# Side-chain substitutions in a minibinder against a PIN domain

The target is a PIN domain-containing protein from Pseudomonadota. Its site poses a mixed chemical problem: greasy leucine, alanine and methionine side chains lie among charged groups, so a binder must cover the former without stranding the latter. The starting design, a 92-residue minibinder, faces it mostly with its second helix.

Target sequence: MIAIDSAVLVDLLANGPQADAAEACLRQCLASGRVVVCDVTLAQVCGALRNGAEALGVLEEMGIHFSALEAKSALRAGEMQRRYRQRGGGPQTLPDFLVGAHALLQCDALITHSQPFYRDYFKGLRLIVPQA

Starting binder: NDEADEAKEELERAFKRFKSALDAFERAQKRHAAVLKENRKKAKKKDASEEELEEAETQERLAERSVRILGGELMVQYRDFIDALEEYLDAQ

Structure prediction before any mutation:
């Protein structure tokens, strides 16, 4: 089960600059397993699209399914955000930690372009970077 | 014959996944055809805004990508189905 972040999905759905890389990555991941979005990722995709209320239907038609956050992931996200603030913080906010924790504890990998952040704060999380 | 029964159950599951993937691919092809038809109508209209034409392009590209993505999934499920069928026949 492979999580995918919202930036990659928005490129795919809106034909953004990295849409071809996102498509190729998604095809490979679907060949090896299931691709999922968590609550946060779905909300971010909904908010980024003109017809956002239909986002889940569009994703499901492409083979991308919903995987709800569990309490363990919410707790891990809070812990990582606390550590992040203690180290001086930065631009990442609670949504980023929730996505990382869901991918780490409930999935096998995360498709993302934000590999430095997830590598540094989510040790053991396998990262898949879409490439052209 | 427990192995033959397991092979038959796996074959039935593989066929259901293949059928589902085929249905999804066919729906994507129909959506792509419908988007192409609608976009040809928009291209003929003199007063279509730049924003409307950009959205039409985005929807056409998404439909194209969906066909490719679901076609790849269909090929995976087809191979899994054929492999399961061969295992079942070998267990006869």
């Amino acid at each position: 089960m492979i999580a995918i972040d919202s930036a990659v999905l928005v490129d795919l759905l809106a034909n953004g600059p990295q849409a071809d890389a996102a498509e190729a990555c998604l095809r490979q991941c679907l060949a090896s397993g299931r691709v999922v979005v968590c609550d946060v990722t779905l909300a971010q995709v909904c908010g980024a699209l003109r017809n956002g209320a239909e986002a889940l239907g569009v994703l499901e038609e492409m083979g991308i399914h919903f995987s709800a956050l569990e309490a363990k992931s919410a707790l891990r996200a809070g812990e990582m955000q606390r550590r992040y603030r203690q180290r001086g913080g930065g631009p990442q906010t609670l949504p980023d930690f929730l996505v990382g924790a869901h991918a780490l504890l409930q999935c096998d990998a995360l498709i993302t372009h934000s590999q430095p952040f997830y590598r540094d704060y989510f040790k053991g999380l396998r990262l898949i970077v879409p490439q052209a | 014959n427990d192995e033959a029964d397991e092979a038959k159950e796996e074959l039935e599951r593989a066929f259901k996944r293949f059928k589902s993937a085929l249905d999804a691919f066919e729906r994507a092809q129909k959506r792509h055809a419908a988007v192409l038809k609608e976009n040809r109508k928009k291209a003929k209209k003199k007063d279509a805004s730049e924003e409307e034409l950009e959205e039409a392009e985005t929807q056409e590209r998404l439909a194209e990508r969906s066909v490719r993505i679901l076609g790849g999934e269909l090929m995976v499920q087809y191979r899994d189905f054929i492999d399961a069928l061969e295992e079942y026949l070998d267990a006869q």

Every structure and binding effect here comes from computational prediction, with no measurement behind it. Each variant is built on, and compared with, the best design so far, called the baseline.

## L62→R

Binder L62, on helix 2, rests against the target's L13 and M62. With arginine here, predicted affinity rises, and the variant becomes the baseline.

R62 keeps those contacts and adds a hydrogen bond to the target's L13 backbone. Its hydrocarbon stem probably does leucine's job while its tip reaches a polar partner. Nearby, binder S66 gains a hydrogen bond to the backbone of target E61.

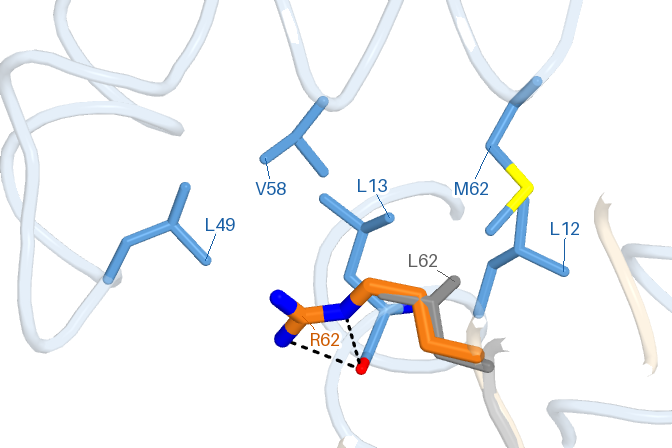
L62→R near target L13 and M62, with the old side chain gray, the new one orange and target residues blue. Here and below, any dashes link polar atoms that lie close in one sampled model; the text goes by what most predictions agree on, which may be fewer bonds.

## R61→M

Binder R61 lies against N15 in a target loop. Methionine sharply reduces predicted binding, and the baseline stands.

The model cannot place this variant reliably. Methionine keeps a long, flexible chain but drops the charge; the original contact does not explain so large a loss.

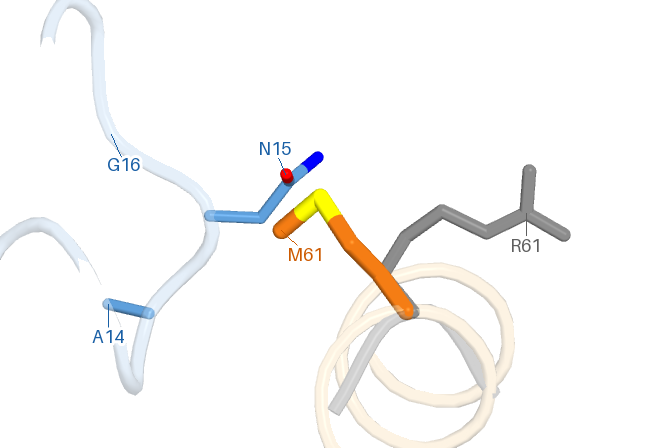
R61→M, overlaid on the baseline pose, beside target A14, N15 and G16.

## R65→K

Binder R65 forms salt bridges with target D20 and E23, hydrogen-bonds to N15, and touches A19 and M62. The predicted effect of lysine is strongly negative.

No dependable binding arrangement emerges. Charge alone seems insufficient: arginine's broad guanidinium group can engage several partners at once, which lysine's shorter reach and single amino group may not match.

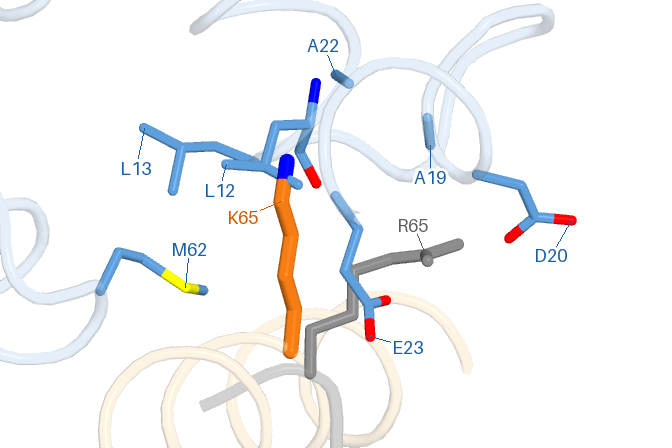
R65→K, overlaid on the baseline pose, near target A19, D20 and E23.

## R31→Q, R62→E, R65→F and I69→V

Binder R31, on helix 1, pairs with target E61. R62 and R65 hold the polar contacts just described, and I69 covers target E23, L26, R27 and M62. The combination is predicted to be severely damaging.

Its placement is uncertain. Removing three positive charges and adding a negative one plausibly suits the acidic patches poorly, though no single substitution can be blamed.

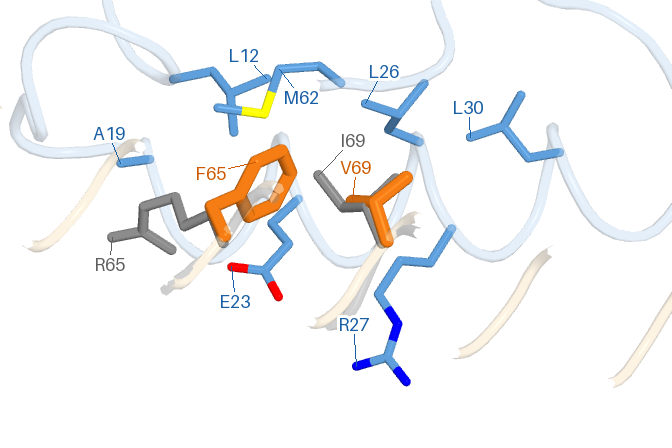
R65→F and I69→V, overlaid on the baseline pose, near target E23, L26 and R27.

## R31→I, E55→R, T58→G and R65→A

Binder R31 and R65 bridge to target acids, E55 pairs with target R50, and T58 touches target A14. Predicted affinity falls steeply.

The model finds no convincing complex. Lost salt bridges, a new arginine facing target R50 and a helix-loosening glycine could each contribute.

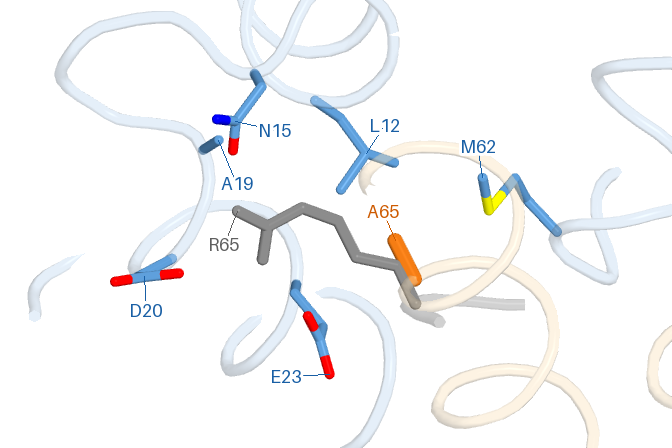
R65→A, overlaid on the baseline pose, near target N15, D20 and E23.

## R31→H, R61→K, R65→W and R68→H

These binder arginines meet target E61, N15, the D20/E23 pair and E23, respectively; R68 also sits near the like charge of target R27. The modelled interaction gets much weaker.

The binding geometry is unresolved. Tryptophan is uncharged and histidine mostly so, which probably leaves the target's acids without good partners.

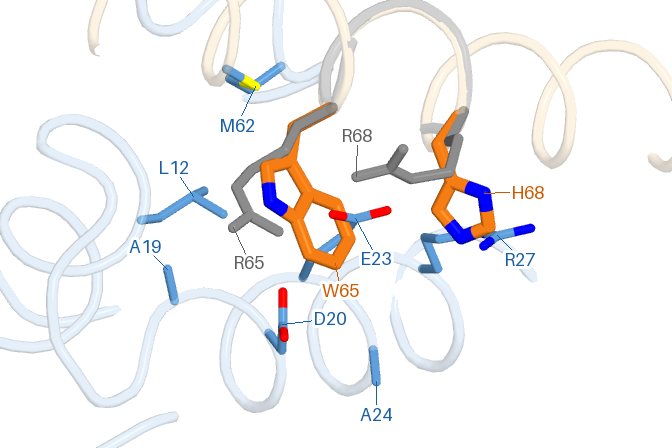
R65→W and R68→H, overlaid on the baseline pose, near target D20, E23 and R27.

## E55→D, R61→M, E73→A and Q77→H

Binder E55 pairs with target R50, and R61 leans on target N15. E73 only grazes target L30, while Q77 has no consistent partner. Predicted binding is improved, and all four substitutions enter the baseline.

D55 retains the salt bridge and M61 the N15 contact. A73 nestles against target L30 and A31, while H77 touches A31 and hydrogen-bonds to the L30 backbone. The binder's T58 contact and S66 hydrogen bond disappear.

Better coverage of the nonpolar L30/A31 patch is a plausible explanation, but no substitution can be credited individually. R61→M was very damaging alone, so its predicted effect evidently depends on context.

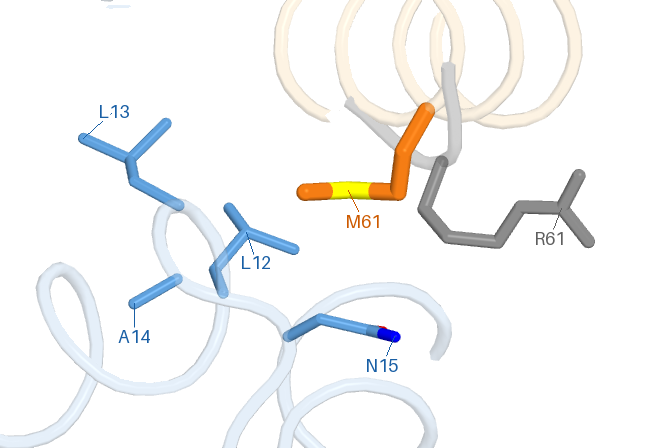
R61→M beside target L13, A14 and N15.

## S66→A

Binder S66 touches target M62. With alanine, predicted binding is essentially unchanged, so the baseline keeps serine.

A66 makes the same contact, suggesting that the hydroxyl contributes little in this baseline.

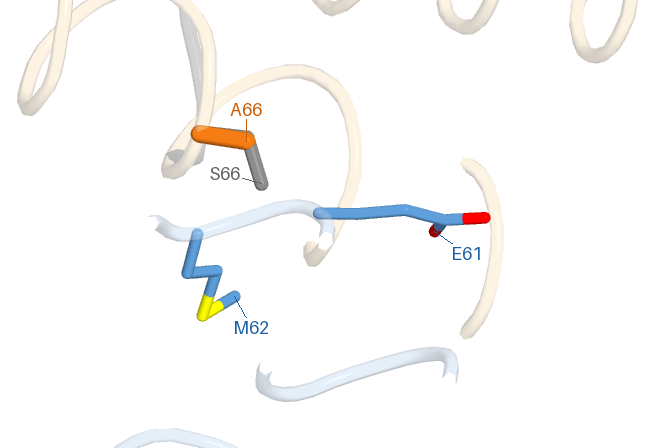
S66→A next to target E61 and M62.

## E51→W, R65→S, G72→A and H77→S

Binder E51 pairs with target R50, R65 engages N15, D20 and E23, G72 skims R27, and H77 meets L30 and A31. The predicted effect is heavily negative.

The binder adopts a different pose, with S65 against target R27 and A72 against target M62. W51 and S77 have no lasting partners. Losing polar anchors along the helix probably lets it settle elsewhere.

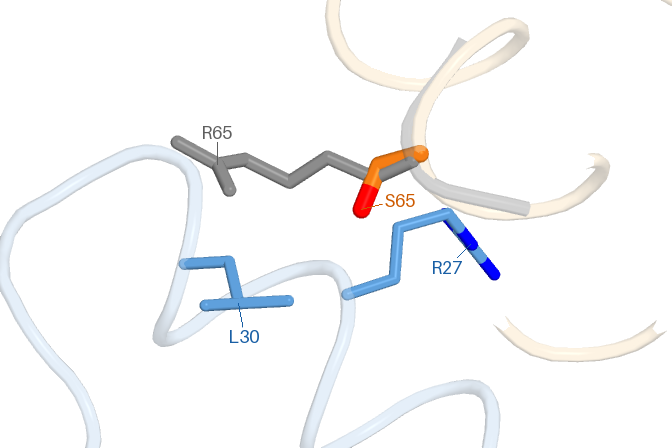
R65→S near target R27 and L30, with the old binder overlaid on the new pose.

## D55→Y, R62→M, L70→V and G72→T

Binder D55 pairs with target R50, and R62 bonds to the target's L13 backbone. L70 touches target M62, and G72 is marginally in reach of target R27. Predicted affinity falls substantially.

New contacts do form: Y55 hydrogen-bonds to target N51, T72 bonds to target R27, and the new methionine touches target L13, V58 and M62. V70 keeps leucine's contact. However, the L13 hydrogen bond and the salt bridges to R50 vanish, which may outweigh the gains.

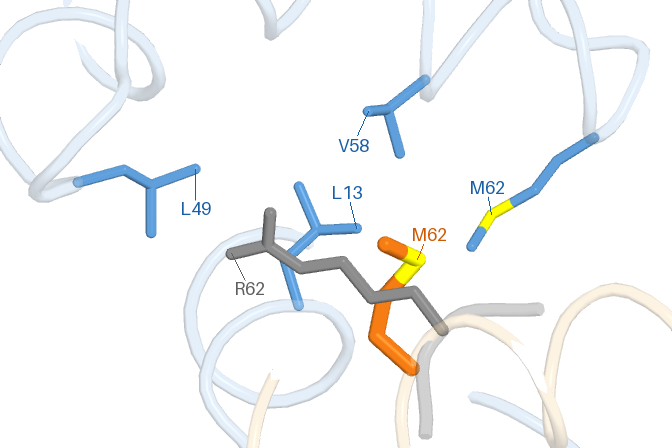
R62→M among target L13, L49, V58 and M62.

## S66→W

Binder S66 presents a small side chain to target M62. Tryptophan is predicted to be highly damaging.

W66 reaches target L12, L13, L26 and M62, but binder R31 and E51 lose close contact with target E61 and R50. Since alanine is tolerated, the bulky ring may be wedging the surfaces apart, despite its hydrophobic partners.

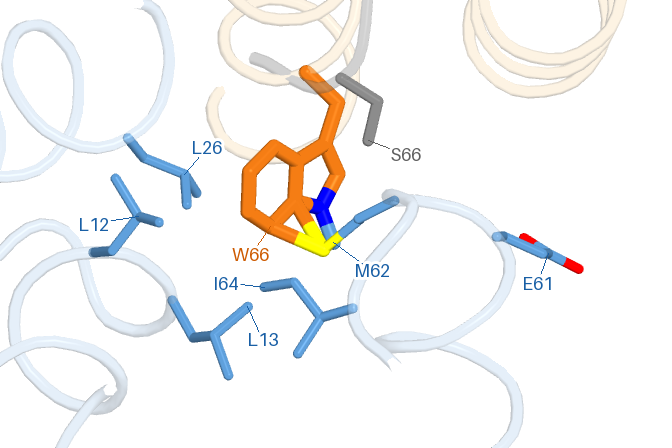
S66→W among target L12, L13, L26 and M62.

## E51→F, D55→S, A73→L and H77→K

Binder E51 and D55 both pair with target R50, while A73 and H77 cover target L30 and A31. Predicted binding is greatly reduced.

F51 still touches R50 but cannot offset its charge. S55 and K77 find no stable partner, and L73 retains L30 but loses A31. Weakening both ends of the interface together is the likely cost.

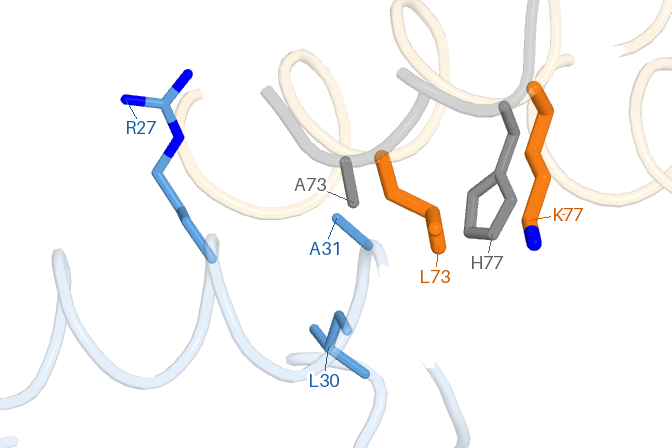
A73→L and H77→K near target R27, L30 and A31.

## E51→D

Binder E51 lies along target R50 and forms a salt bridge with it. Aspartate is predicted to be tolerated, without a clear gain, so E51 stays.

D51 preserves both interactions, and binder D55 now also rests against R50. The flexible arginine can probably accommodate either acid's length.

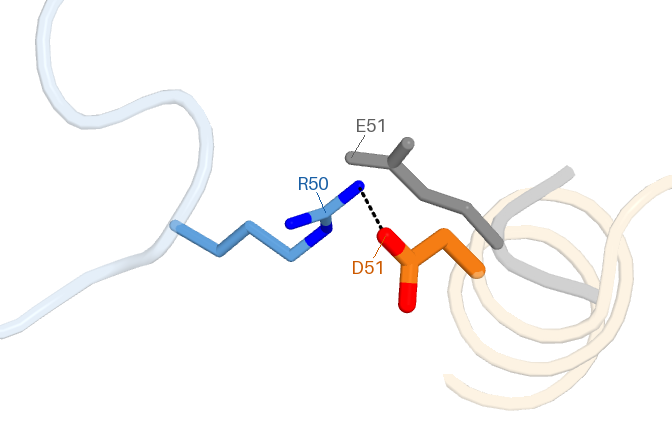
E51→D beside target R50.

## R31→M, M61→K, R65→K and A73→E

Binder R31 pairs with target E61, M61 touches N15, R65 bridges D20 and E23, and A73 meets L30 and A31. The modelled interaction gets far weaker.

No trustworthy placement results. R65→K was already damaging alone in an earlier baseline; losing the E61 salt bridge and returning an acid to the nonpolar patch may add to the harm.

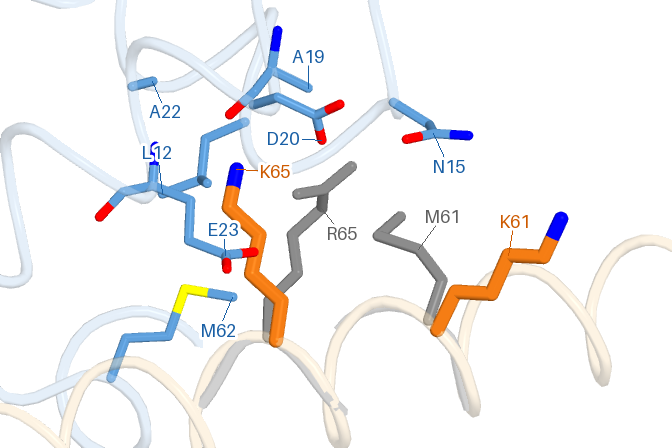
R65→K and M61→K, overlaid on the baseline pose, near target N15, D20 and E23.

## D80→N

Binder D80 makes no persistent contact with the target. With asparagine, predicted affinity stays about level, and the baseline is retained.

N80 is equally detached, so charge here probably matters little to the interface.

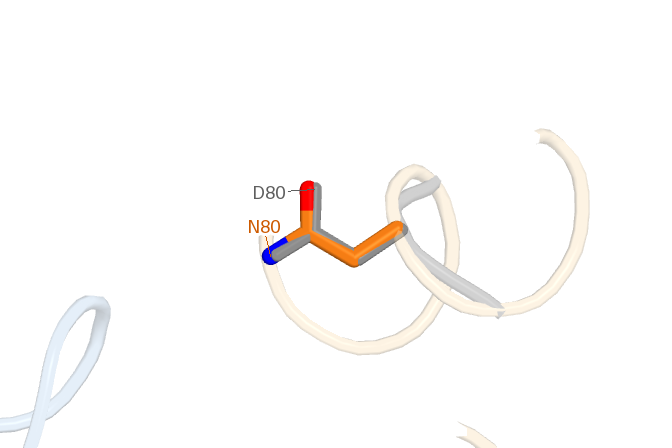
D80→N, with no target residue close enough to be drawn.

## R68→F

Binder R68 lies against target E23 and forms a salt bridge with it. Phenylalanine brings a large fall in predicted affinity.

F68 merely brushes target E23 and R27, while binder L70 loses target M62 and A73 loses target A31. The ring cannot replace the charge pair, whose loss seems to loosen neighbouring contacts.

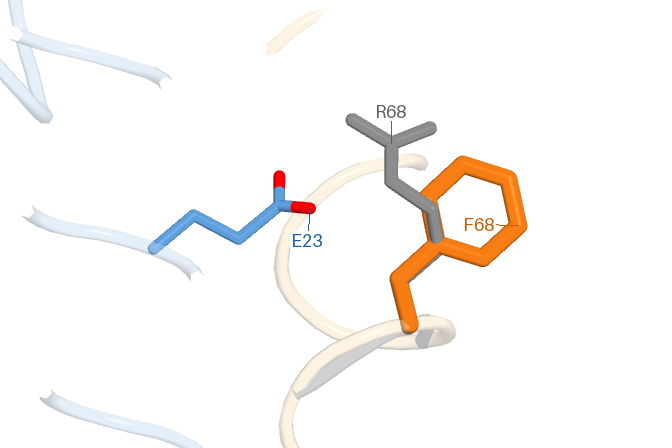
R68→F beside target E23.

## R31→I, R62→I, L70→F and G72→Y

Binder R31 pairs with target E61, R62 bonds to the L13 backbone, L70 touches M62, and G72 is at the fringe of R27. Predicted binding is markedly reduced.

The pose shifts. I31 loses contact, I62 moves to target A14 and N15, F70 covers target E61 and M62, and Y72 hydrogen-bonds to target E23. Binder R27 takes over pairing with E61, but the salt bridges to target R50 break. The added bulk and lost anchors may together displace the helix.

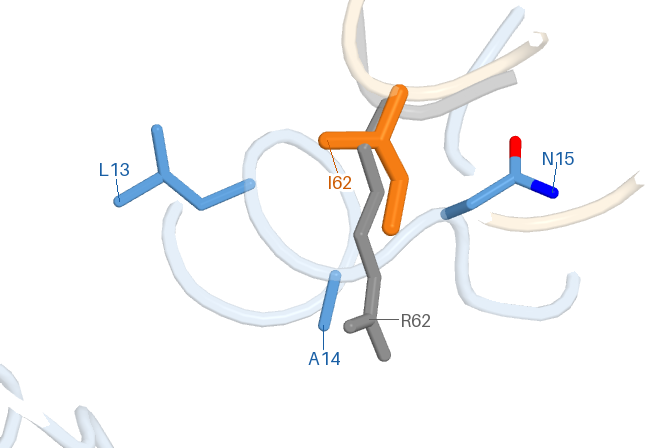
R62→I near target L13, A14 and N15, with the old binder overlaid on the new pose.

## The best design and what the predictions favor

The best design carries E55→D, R61→M, L62→R, E73→A and Q77→H. Its predicted binding is far better than the starting design's, and its interface is modelled with confidence.

Final binder: NDEADEAKEELERAFKRFKSALDAFERAQKRHAAVLKENRKKAKKKDASEEELEDAETQEMRAERSVRILGGALMVHYRDFIDALEEYLDAQ

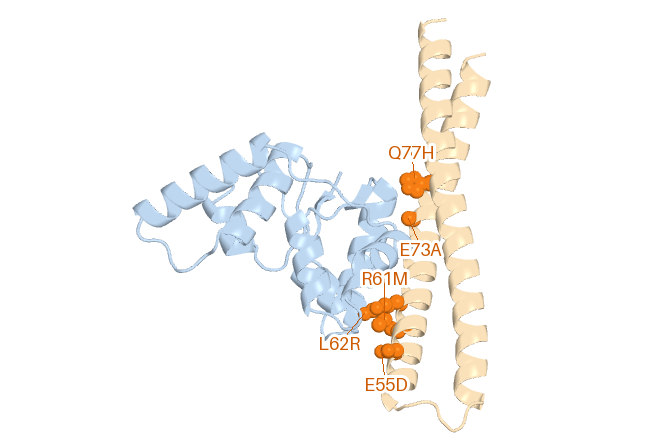
The final complex, with the target pale blue, the binder pale orange and side chains that differ from the start as orange spheres.

The predictions favor arginine at binder positions 65 and 68, facing the target's D20/E23 patch, and at 62, where it combines nonpolar contact with a backbone hydrogen bond. Arginine at 31 and acids at 51 and 55 complement target E61 and R50, though these charges were removed only alongside other substitutions. Either acid serves at 51.

Among these anchors, the modelled interface favors a small residue at binder position 66 and uses I69, L70 and V76 for nonpolar contact. A73 and H77 suit target L30 and A31, with the caveat that they arrived in a group, as did the context-dependent M61.

The predictions argue against lysine at 65, tryptophan at 66 and phenylalanine at 68, and more broadly against trading paired charges for hydrophobic bulk.